Student: One arginine in the site on this YlxR family protein sits close to an arginine of the binder, an antibody Fv, despite their like charges.

The target is: MKIYKRRCIIAREQFPVNELIRFVMTQNKEIKIDFLNSKTRIHGRGAYVENKEDKIRQVLDKKLLNRAFKTNIDKAVYQQLSAEMELEWQKKKKENQI

The starting design is: VH: QVQLVQSGAEVKKPGSSVKVSCKASGGSLDDYIISWVRQAPGQGLEYLGYIVPIVDLTRYNQKFKGRVTITADKSTSTAYMELSSLRSEDTAVYYCARRDFILLFDDDSEYWGQGTMVTVSS VL: DVVMTQSPLSLPVTLGQPASISCRSSQSLLDDEGNTYLYWFQQRPGQSPRRLIYKVSNRDSGVPDRFSGSGSGTDFTLKISRVEAEDVGVYYCMQRLEFPPTFGQGTKLEIK

Folding the sequences together gives this model.
């Protein structure tokens, strides 16, 4: 099975998609997280980031999605995205304890 | 008009370290990726690594693993490259280069500093 | 690392005549999104490198239109339609698909 690659918006280098997450701006201007671990994809403009806690925290804390999507994204949206990432990281920690 | 100004030439002994500076004028370091490339006398170009200052992300060519450290000081708009455990084969001109950071669908611009000669000799 | 091979390594050219430089990569420089990460640099005597061409065929701002790039996959060409005295220097191809970026060995262009 071939794993396709995408460029991380921070490093501007290719990574296999299983090492990335994708932030998506939909046609309705909603911002969603696509974890790239299923065959179903969220439709919209994508921005790829290395799936590392420190990288993702920096993207959200420094509002880099504003630059990636060329739009002003509300603080409340960033807070929601941060909360969603924290839940995902906690879910992963529980799975590793099995 | 010069946009990247590097520190002056250095003569070093084997086993020592050198730290080259690269001052960006006319912009914030948060707008750039700063790369370091060297050129030994009469030789081609060799990539050392880069920093993305806004997120303090670094990446190094594994050829130099453990010897190269790239940093940035946003308050002075200056990037640094430090090469440790110098050998005679590290004698080269060291360049910094900047690329525009993050326009998802656009290519970056690229500009190079004037270079810094580092000579390693006994 | 991706190996970049240039030819010729030395290129004497009569002033006003065309010049052509070839670059071959050890693997395709095409990404999964259709971009090809091949770049051309010029280094005039005593100067820093200057990027001329990005992504195969796009000239940087301020680069004369006598410079053109072409190619795909693993085979690329830089052409100068009419060589001028200011074109003397060393030309490098470079890839940015795989880290670390790597350069060709250079082609020294001289006026004969």
């Amino acid at each position: 099975m071939k794993i396709y690659k995408r460029r991380c918006i921070i490093a501007r280098e290719q990574f296999p998609v299983n090492e990335l997450i994708r932030f998506v701006m939909t046609q309705n201007k909603e911002i969603k997280i696509d974890f790239l671990n299923s065959k179903t994809r969220i439709h919209g403009r994508g921005a790829y980031v290395e799936n590392k806690e420190d990288k993702i925290r920096q993207v959200l804390d420094k509002k880099l999605l504003n630059r990636a999507f060329k739009t002003n994204i509300d603080k409340a949206v960033y807070q929601q995205l941060s909360a969603e990432m924290e839940l995902e990281w906690q879910k992963k920690k529980k799975e590793n304890q099995i | 008009q010069v946009q990247l100004v590097q520190s002056g030439a250095e003569v070093k002994k084997p086993g020592s370290s050198v730290k080259v500076s690269c001052k960006a004028s006319g912009g914030s370091l948060d707008d750039y990726i700063i790369s370091w490339v060297r050129q030994a006398p009469g030789q081609g170009l060799e990539y050392l690594g880069y920093i993305v200052p806004i997120v303090d992300l670094t990446r190094y060519n594994q050829k130099f693993k453990g010897r190269v450290t790239i940093t940035a000081d946003k308050s002075t708009s200056t990037a640094y490259m430090e090469l440790s455990s110098l050998r005679s084969e590290d004698t080269a001109v060291y360049y910094c280069a900047r690329r525009d950071f993050i326009l998802l669908f656009d290519d970056d611009s690229e500009y190079w500093g004037q270079g810094t000669m580092v000579t390693v000799s006994s | 690392d991706v190996v970049m091979t240039q030819s010729p390594l030395s290129l004497p050219v009569t002033l006003g005549q065309p010049a052509s430089i070839s670059c071959r990569s050890s693997q395709s420089l095409l990404d999964d999104e259709g971009n090809t990460y091949l770049y051309w640099f010029q280094q005039r005597p005593g100067q820093s490198p200057r990027r001329l061409i990005y992504k195969v065929s796009n000239r940087d701002s301020g680069v004369p239109d006598r410079f053109s790039g072409s190619g795909s996959g693993t085979d690329f060409t830089l052409k100068i339609s009419r060589v001028e005295a200011e074109d003397v220097g060393v030309y490098y191809c470079m890839q940015r698909l795989e880290f670390p970026p790597t350069f060709g060995q250079g082609t020294k262009l001289e006026i004969k």

Tutor: That is Arg12, near heavy Arg99. Numbering is sequential along each chain; binder residues are marked heavy or light, and the rest are the target's. All structures and binding effects here come from computation, not measurement.

Student: I can only afford improvements. Does heavy D30N with L104W qualify? Heavy Asp30's backbone hydrogen-bonds to Arg67, and heavy Leu104 touches Ala68.

Tutor: It doesn't; predicted binding is flat. The tryptophan covers Arg45, Gly46, Ala47 and Ala68, but the asparagine only grazes Arg67, so the effects may cancel.

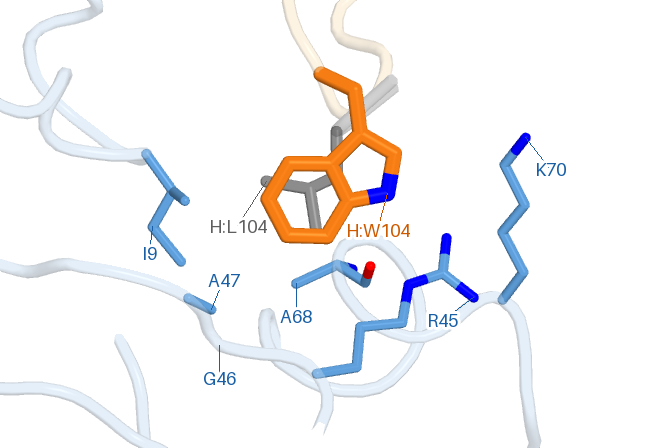
Heavy L104W near Arg45 and Ala68, with the old side chain gray, the new orange and target residues blue. Only one of the repeated predictions is pictured each time, with dashes for its possible hydrogen bonds; some don't hold up in repeat predictions, and the text doesn't count them.

Student: Heavy Ile102 only brushes Arg12. Does heavy I102F enhance binding?

Tutor: No, modelled binding is essentially unaltered. The ring reaches Leu64 and Arg67, without evident benefit.

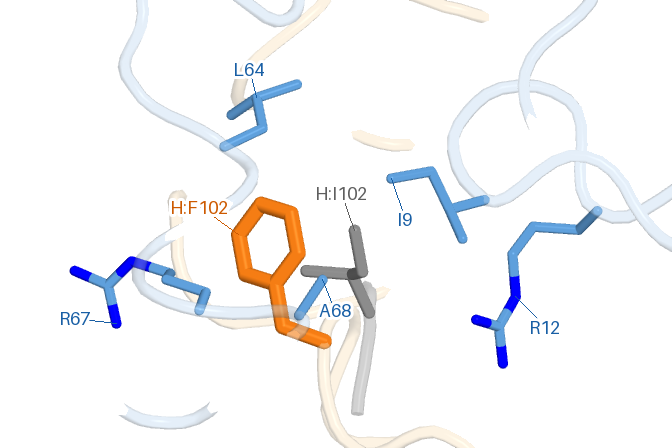
Heavy I102F near Arg12, Leu64 and Arg67.

Student: Heavy Leu57 lies against Ile10, Ala11 and Lys55. Say we engineer heavy L57Y: gain, loss or no real change?

Tutor: A predicted gain, so this becomes the working design. Tyrosine keeps those partners, perhaps covering them better with its broad ring, and heavy Ile54 now leans on Lys62.

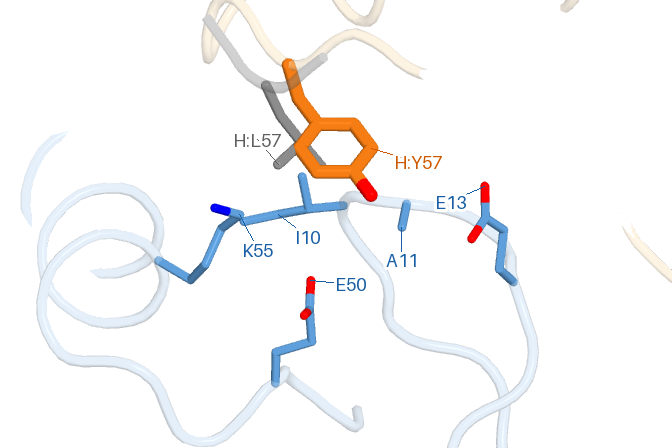
Heavy L57Y near Ile10, Ala11 and Lys55.

Student: What do heavy D30Y and F101Y do? Heavy Asp30 bonds to Arg67, while heavy Phe101 touches Ile10 and Leu64 and has a backbone bond to Arg12.

Tutor: They greatly weaken predicted binding. Heavy Tyr30 loses the Arg67 bond; heavy Tyr101 bonds to Ile9's backbone but leaves Leu64 and Arg12. This round cannot separate their effects.

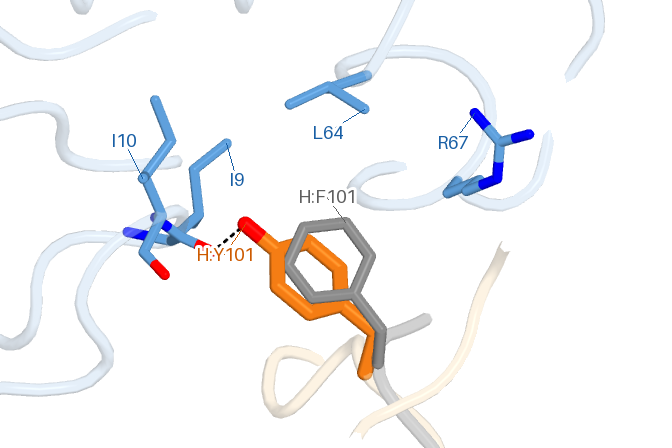
Heavy F101Y near Ile9, Ile10 and Leu64.

Student: Is heavy Y57A with D106Y worth the expense? Heavy Tyr57 covers Ile10, Ala11 and Lys55, and heavy Asp106 salt-bridges Lys70.

Tutor: No; predicted binding goes down. Alanine loses that patch, while the new tyrosine trades the salt bridge for Lys70 packing and an Arg45 hydrogen bond. Either loss could matter.

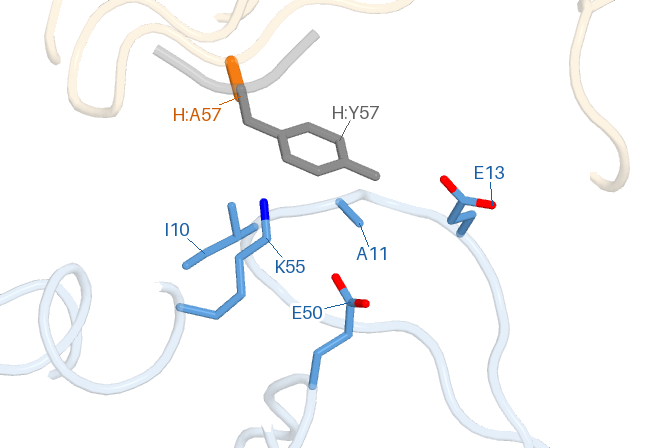
Heavy Y57A near Ile10, Ala11 and Lys55.

Student: Does heavy F101Y with light Y37W and L97N enhance binding? Heavy Phe101 meets Ile10, Arg12 and Leu64, light Tyr37 bonds to Arg7, and light Leu97 touches Gln14.

Tutor: Yes, predicted binding improves, and all three substitutions are kept. Heavy Tyr101 bonds to Ile9's backbone, light Trp37 lies against Arg7, and light Asn97 hydrogen-bonds to Arg7 and Gln14. Light Asp31 also gains a salt bridge to Arg7, and heavy Leu103 meets Arg67. The richer polar network may help, though no substitution earns individual credit.

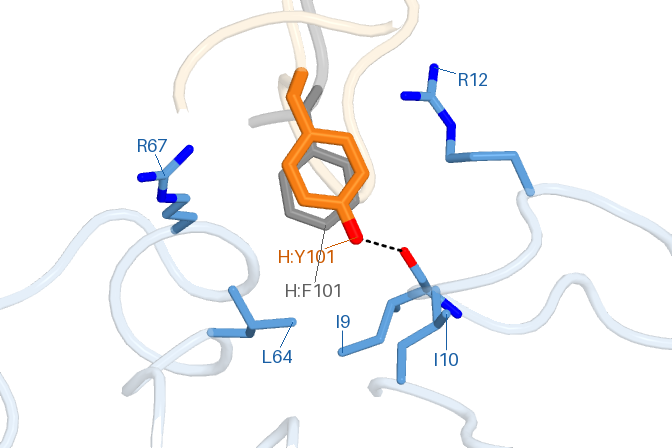
Heavy F101Y near Ile9, Ile10 and Arg12.

Student: Suppose we retry heavy I102F here, where the isoleucine still skims Arg12. Gain, loss or neither?

Tutor: A predicted loss. The ring again reaches Leu64 and Arg67, but heavy Leu103 loses its new Arg67 contact, suggesting the neighbours now compete.

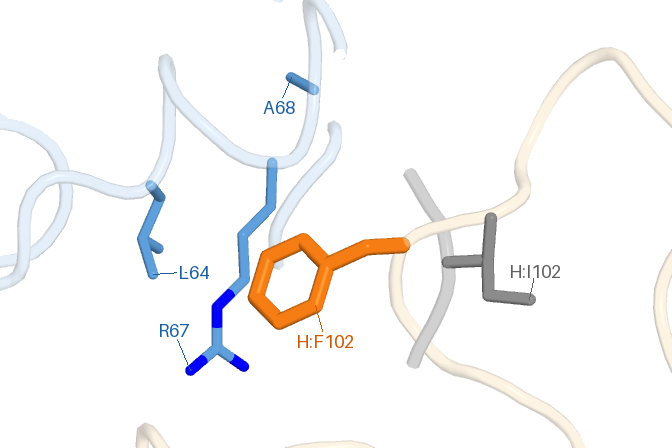
Heavy I102F near Leu64, Arg67 and Ala68.

Student: Heavy Val55 holds Gln58, heavy Arg99 sits near Arg12, and light Asp31 pairs with Arg7. What do heavy V55S and R99G with light D31L do?

Tutor: They sharply weaken predicted binding, and the binder cannot be placed reliably. Losing packing and a salt bridge might outweigh any relief from charge repulsion, but that is conjecture.

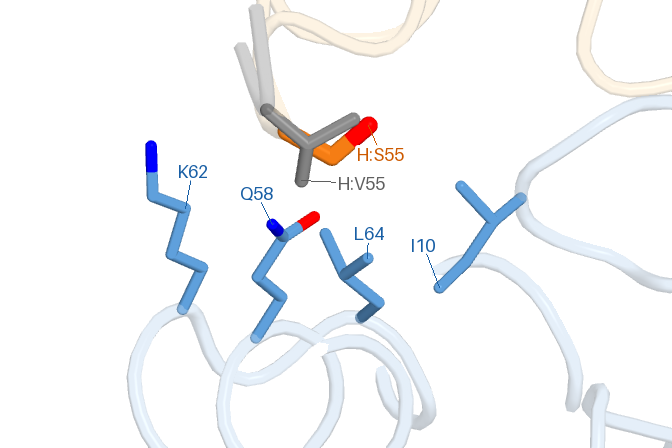
Heavy V55S near Ile10 and Gln58.

Student: Do heavy I33F, Y50W and L104I make my budget? Heavy Ile33 touches Arg12, heavy Tyr50 bonds to Ala11 and Glu13, and heavy Leu104 nestles against Ala47, Ala68 and Phe69.

Tutor: They don't; computed binding falls. Phenylalanine keeps Arg12, tryptophan touches Glu13 without either hydrogen bond, and isoleucine shifts to Arg12. The lost bonds and vacated nonpolar patch are plausible causes.

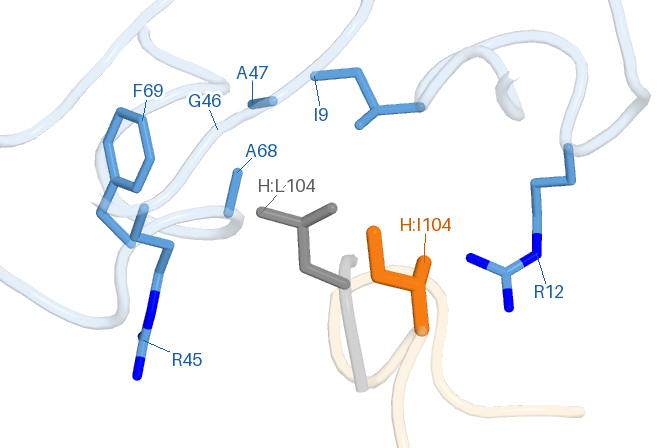
Heavy L104I near Arg12, Ala47, Ala68 and Phe69.

Student: Does heavy I102F with D107G enhance binding? Heavy Ile102 grazes Arg12, and heavy Asp107 has no lasting partner.

Tutor: No, it reduces predicted binding. The ring only skims Arg12 and Arg67, and glycine gains nothing, so the contacts leave this unexplained.

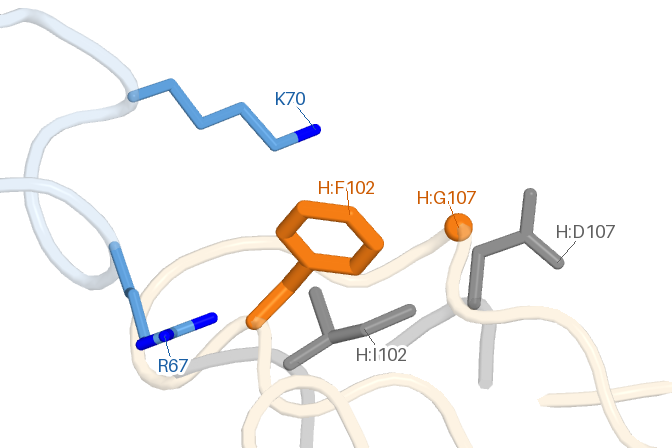
Heavy I102F and D107G, with Arg67 and Lys70.

Student: Heavy Val55 rests on Gln58 and bonds to it through the backbone. With heavy V55I, gain, loss or no real change?

Tutor: No real change is predicted. Isoleucine keeps Gln58 and adds Ile10, but neighbouring contacts reshuffle, perhaps offsetting the addition.

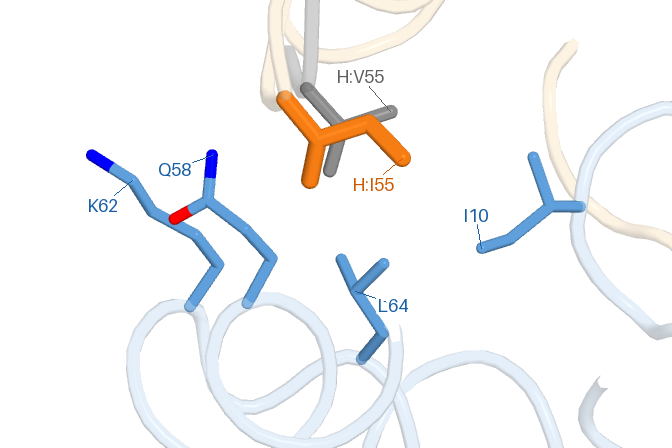
Heavy V55I near Ile10 and Gln58.

Student: Light Asn35 makes no consistent contact. What does light N35D do?

Tutor: Nothing notable; modelled binding holds steady. Aspartate finds no partner either, probably lying too far away, and light Asn97 loses its backbone bond to Arg7.

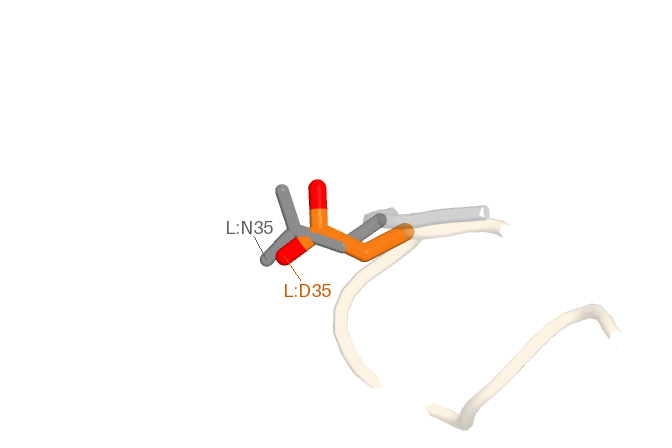
Light N35D, with no target residue close enough to draw.

Student: Are heavy Y50M, D100Y and Y101V worth funding? Heavy Tyr50 bonds to Ala11 and Glu13, heavy Asp100 brushes Arg12, and heavy Tyr101 bonds to Ile9 and touches Arg12.

Tutor: No; expected binding drops. Heavy Tyr100 gains a backbone bond to Arg12, but methionine and valine make little contact. Losing both original tyrosines' hydrogen bonds probably costs more.

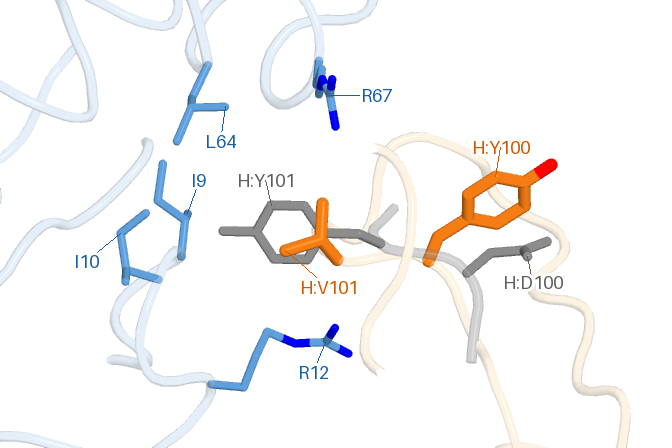
Heavy Y101V and D100Y near Ile9 and Arg12.

Student: Does heavy L103V with F105Y enhance binding? Heavy Leu103 contacts Ile9, Leu64, Arg67 and Ala68, and heavy Phe105 touches Lys70.

Tutor: No, predicted binding stays about level. Valine loses that packing and tyrosine merely grazes Arg45; the contacts don't explain why this is tolerated.

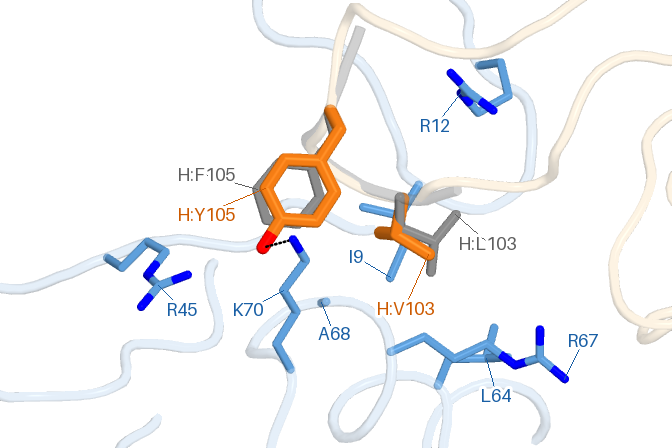
Heavy L103V and F105Y near Arg45, Leu64 and Lys70.

Student: Say we combine heavy F105G and light P101Y. Heavy Phe105 rests on Lys70, and light Pro101 has no regular partner. Gain, loss or neither?

Tutor: A predicted gain, and both enter the working design. The glycine backbone bonds to Arg12, while light Tyr101 packs against and hydrogen-bonds to Glu13, which heavy Arg59 stops leaning on. Loop flexibility, the new hydroxyl or both may help.

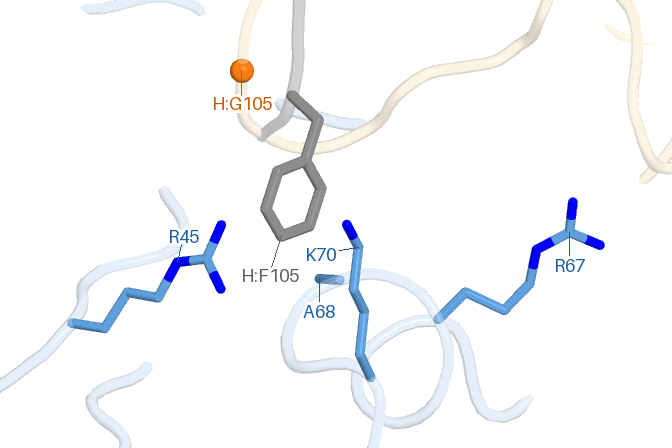
Heavy F105G near Arg45 and Lys70.

Student: Heavy Val52 hardly reaches Ile10. What does heavy V52W do?

Tutor: It weakens predicted binding severely. Tryptophan contacts Ile10 and Leu64, but heavy Tyr50 loses its Glu13 bond, heavy Leu103 leaves Leu64, and light Asn97 loses its backbone bond to Gln14. The bulk probably displaces the surrounding interface.

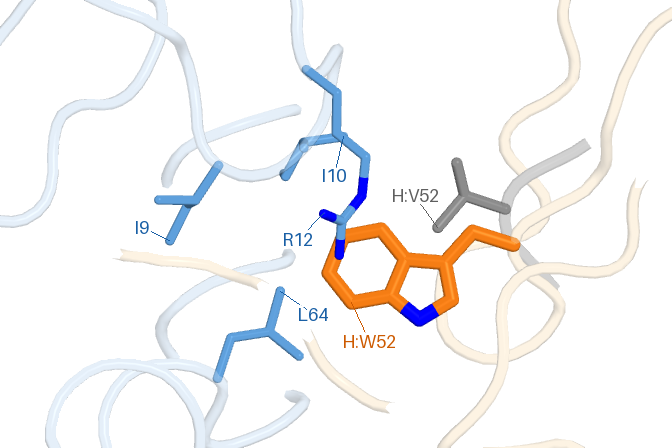
Heavy V52W near Ile10 and Leu64.

Student: Which design is best overall?

Tutor: The one carrying heavy L57Y, F101Y and F105G with light Y37W, L97N and P101Y. It is predicted to bind far better than the start, with a confidently modelled interface.

Its sequence is: VH: QVQLVQSGAEVKKPGSSVKVSCKASGGSLDDYIISWVRQAPGQGLEYLGYIVPIVDYTRYNQKFKGRVTITADKSTSTAYMELSSLRSEDTAVYYCARRDYILLGDDDSEYWGQGTMVTVSS VL: DVVMTQSPLSLPVTLGQPASISCRSSQSLLDDEGNTWLYWFQQRPGQSPRRLIYKVSNRDSGVPDRFSGSGSGTDFTLKISRVEAEDVGVYYCMQRNEFPYTFGQGTKLEIK

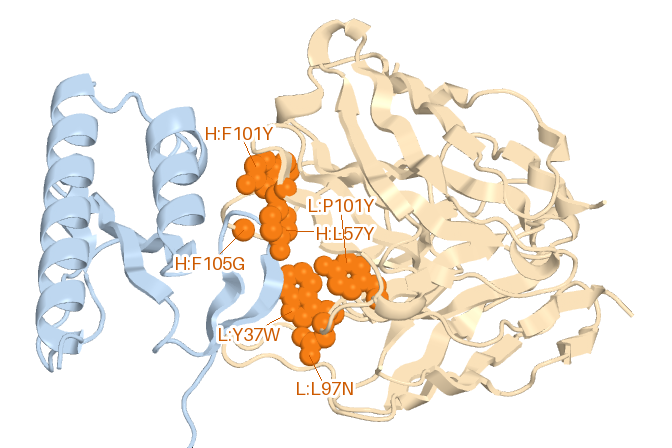
The final complex, with the target pale blue, the binder pale orange and substituted side chains as orange spheres.

Student: So what does this target want?

Tutor: The predictions favor tyrosine at heavy 57 over Ile10, Ala11 and Lys55, the only gain traced to a single substitution. In combination, they favor hydrogen-bonding partners from Arg7 to Gln14: light Asn97 for those two, heavy Tyr101 for Ile9's backbone, heavy Gly105's backbone for Arg12, and heavy Tyr50 and light Tyr101 for Glu13. Arg7 also takes aromatic light Trp37 and acidic light Asp31, while nonpolar heavy Leu104 covers Ala47, Ala68 and Phe69.

They disfavor tryptophan at heavy 52, phenylalanine at heavy 102 once heavy Leu103 meets Arg67, and combinations that strip out salt bridges or the hydrogen bonds of heavy Tyr50. A larger side chain that touches more of the target is not enough by itself.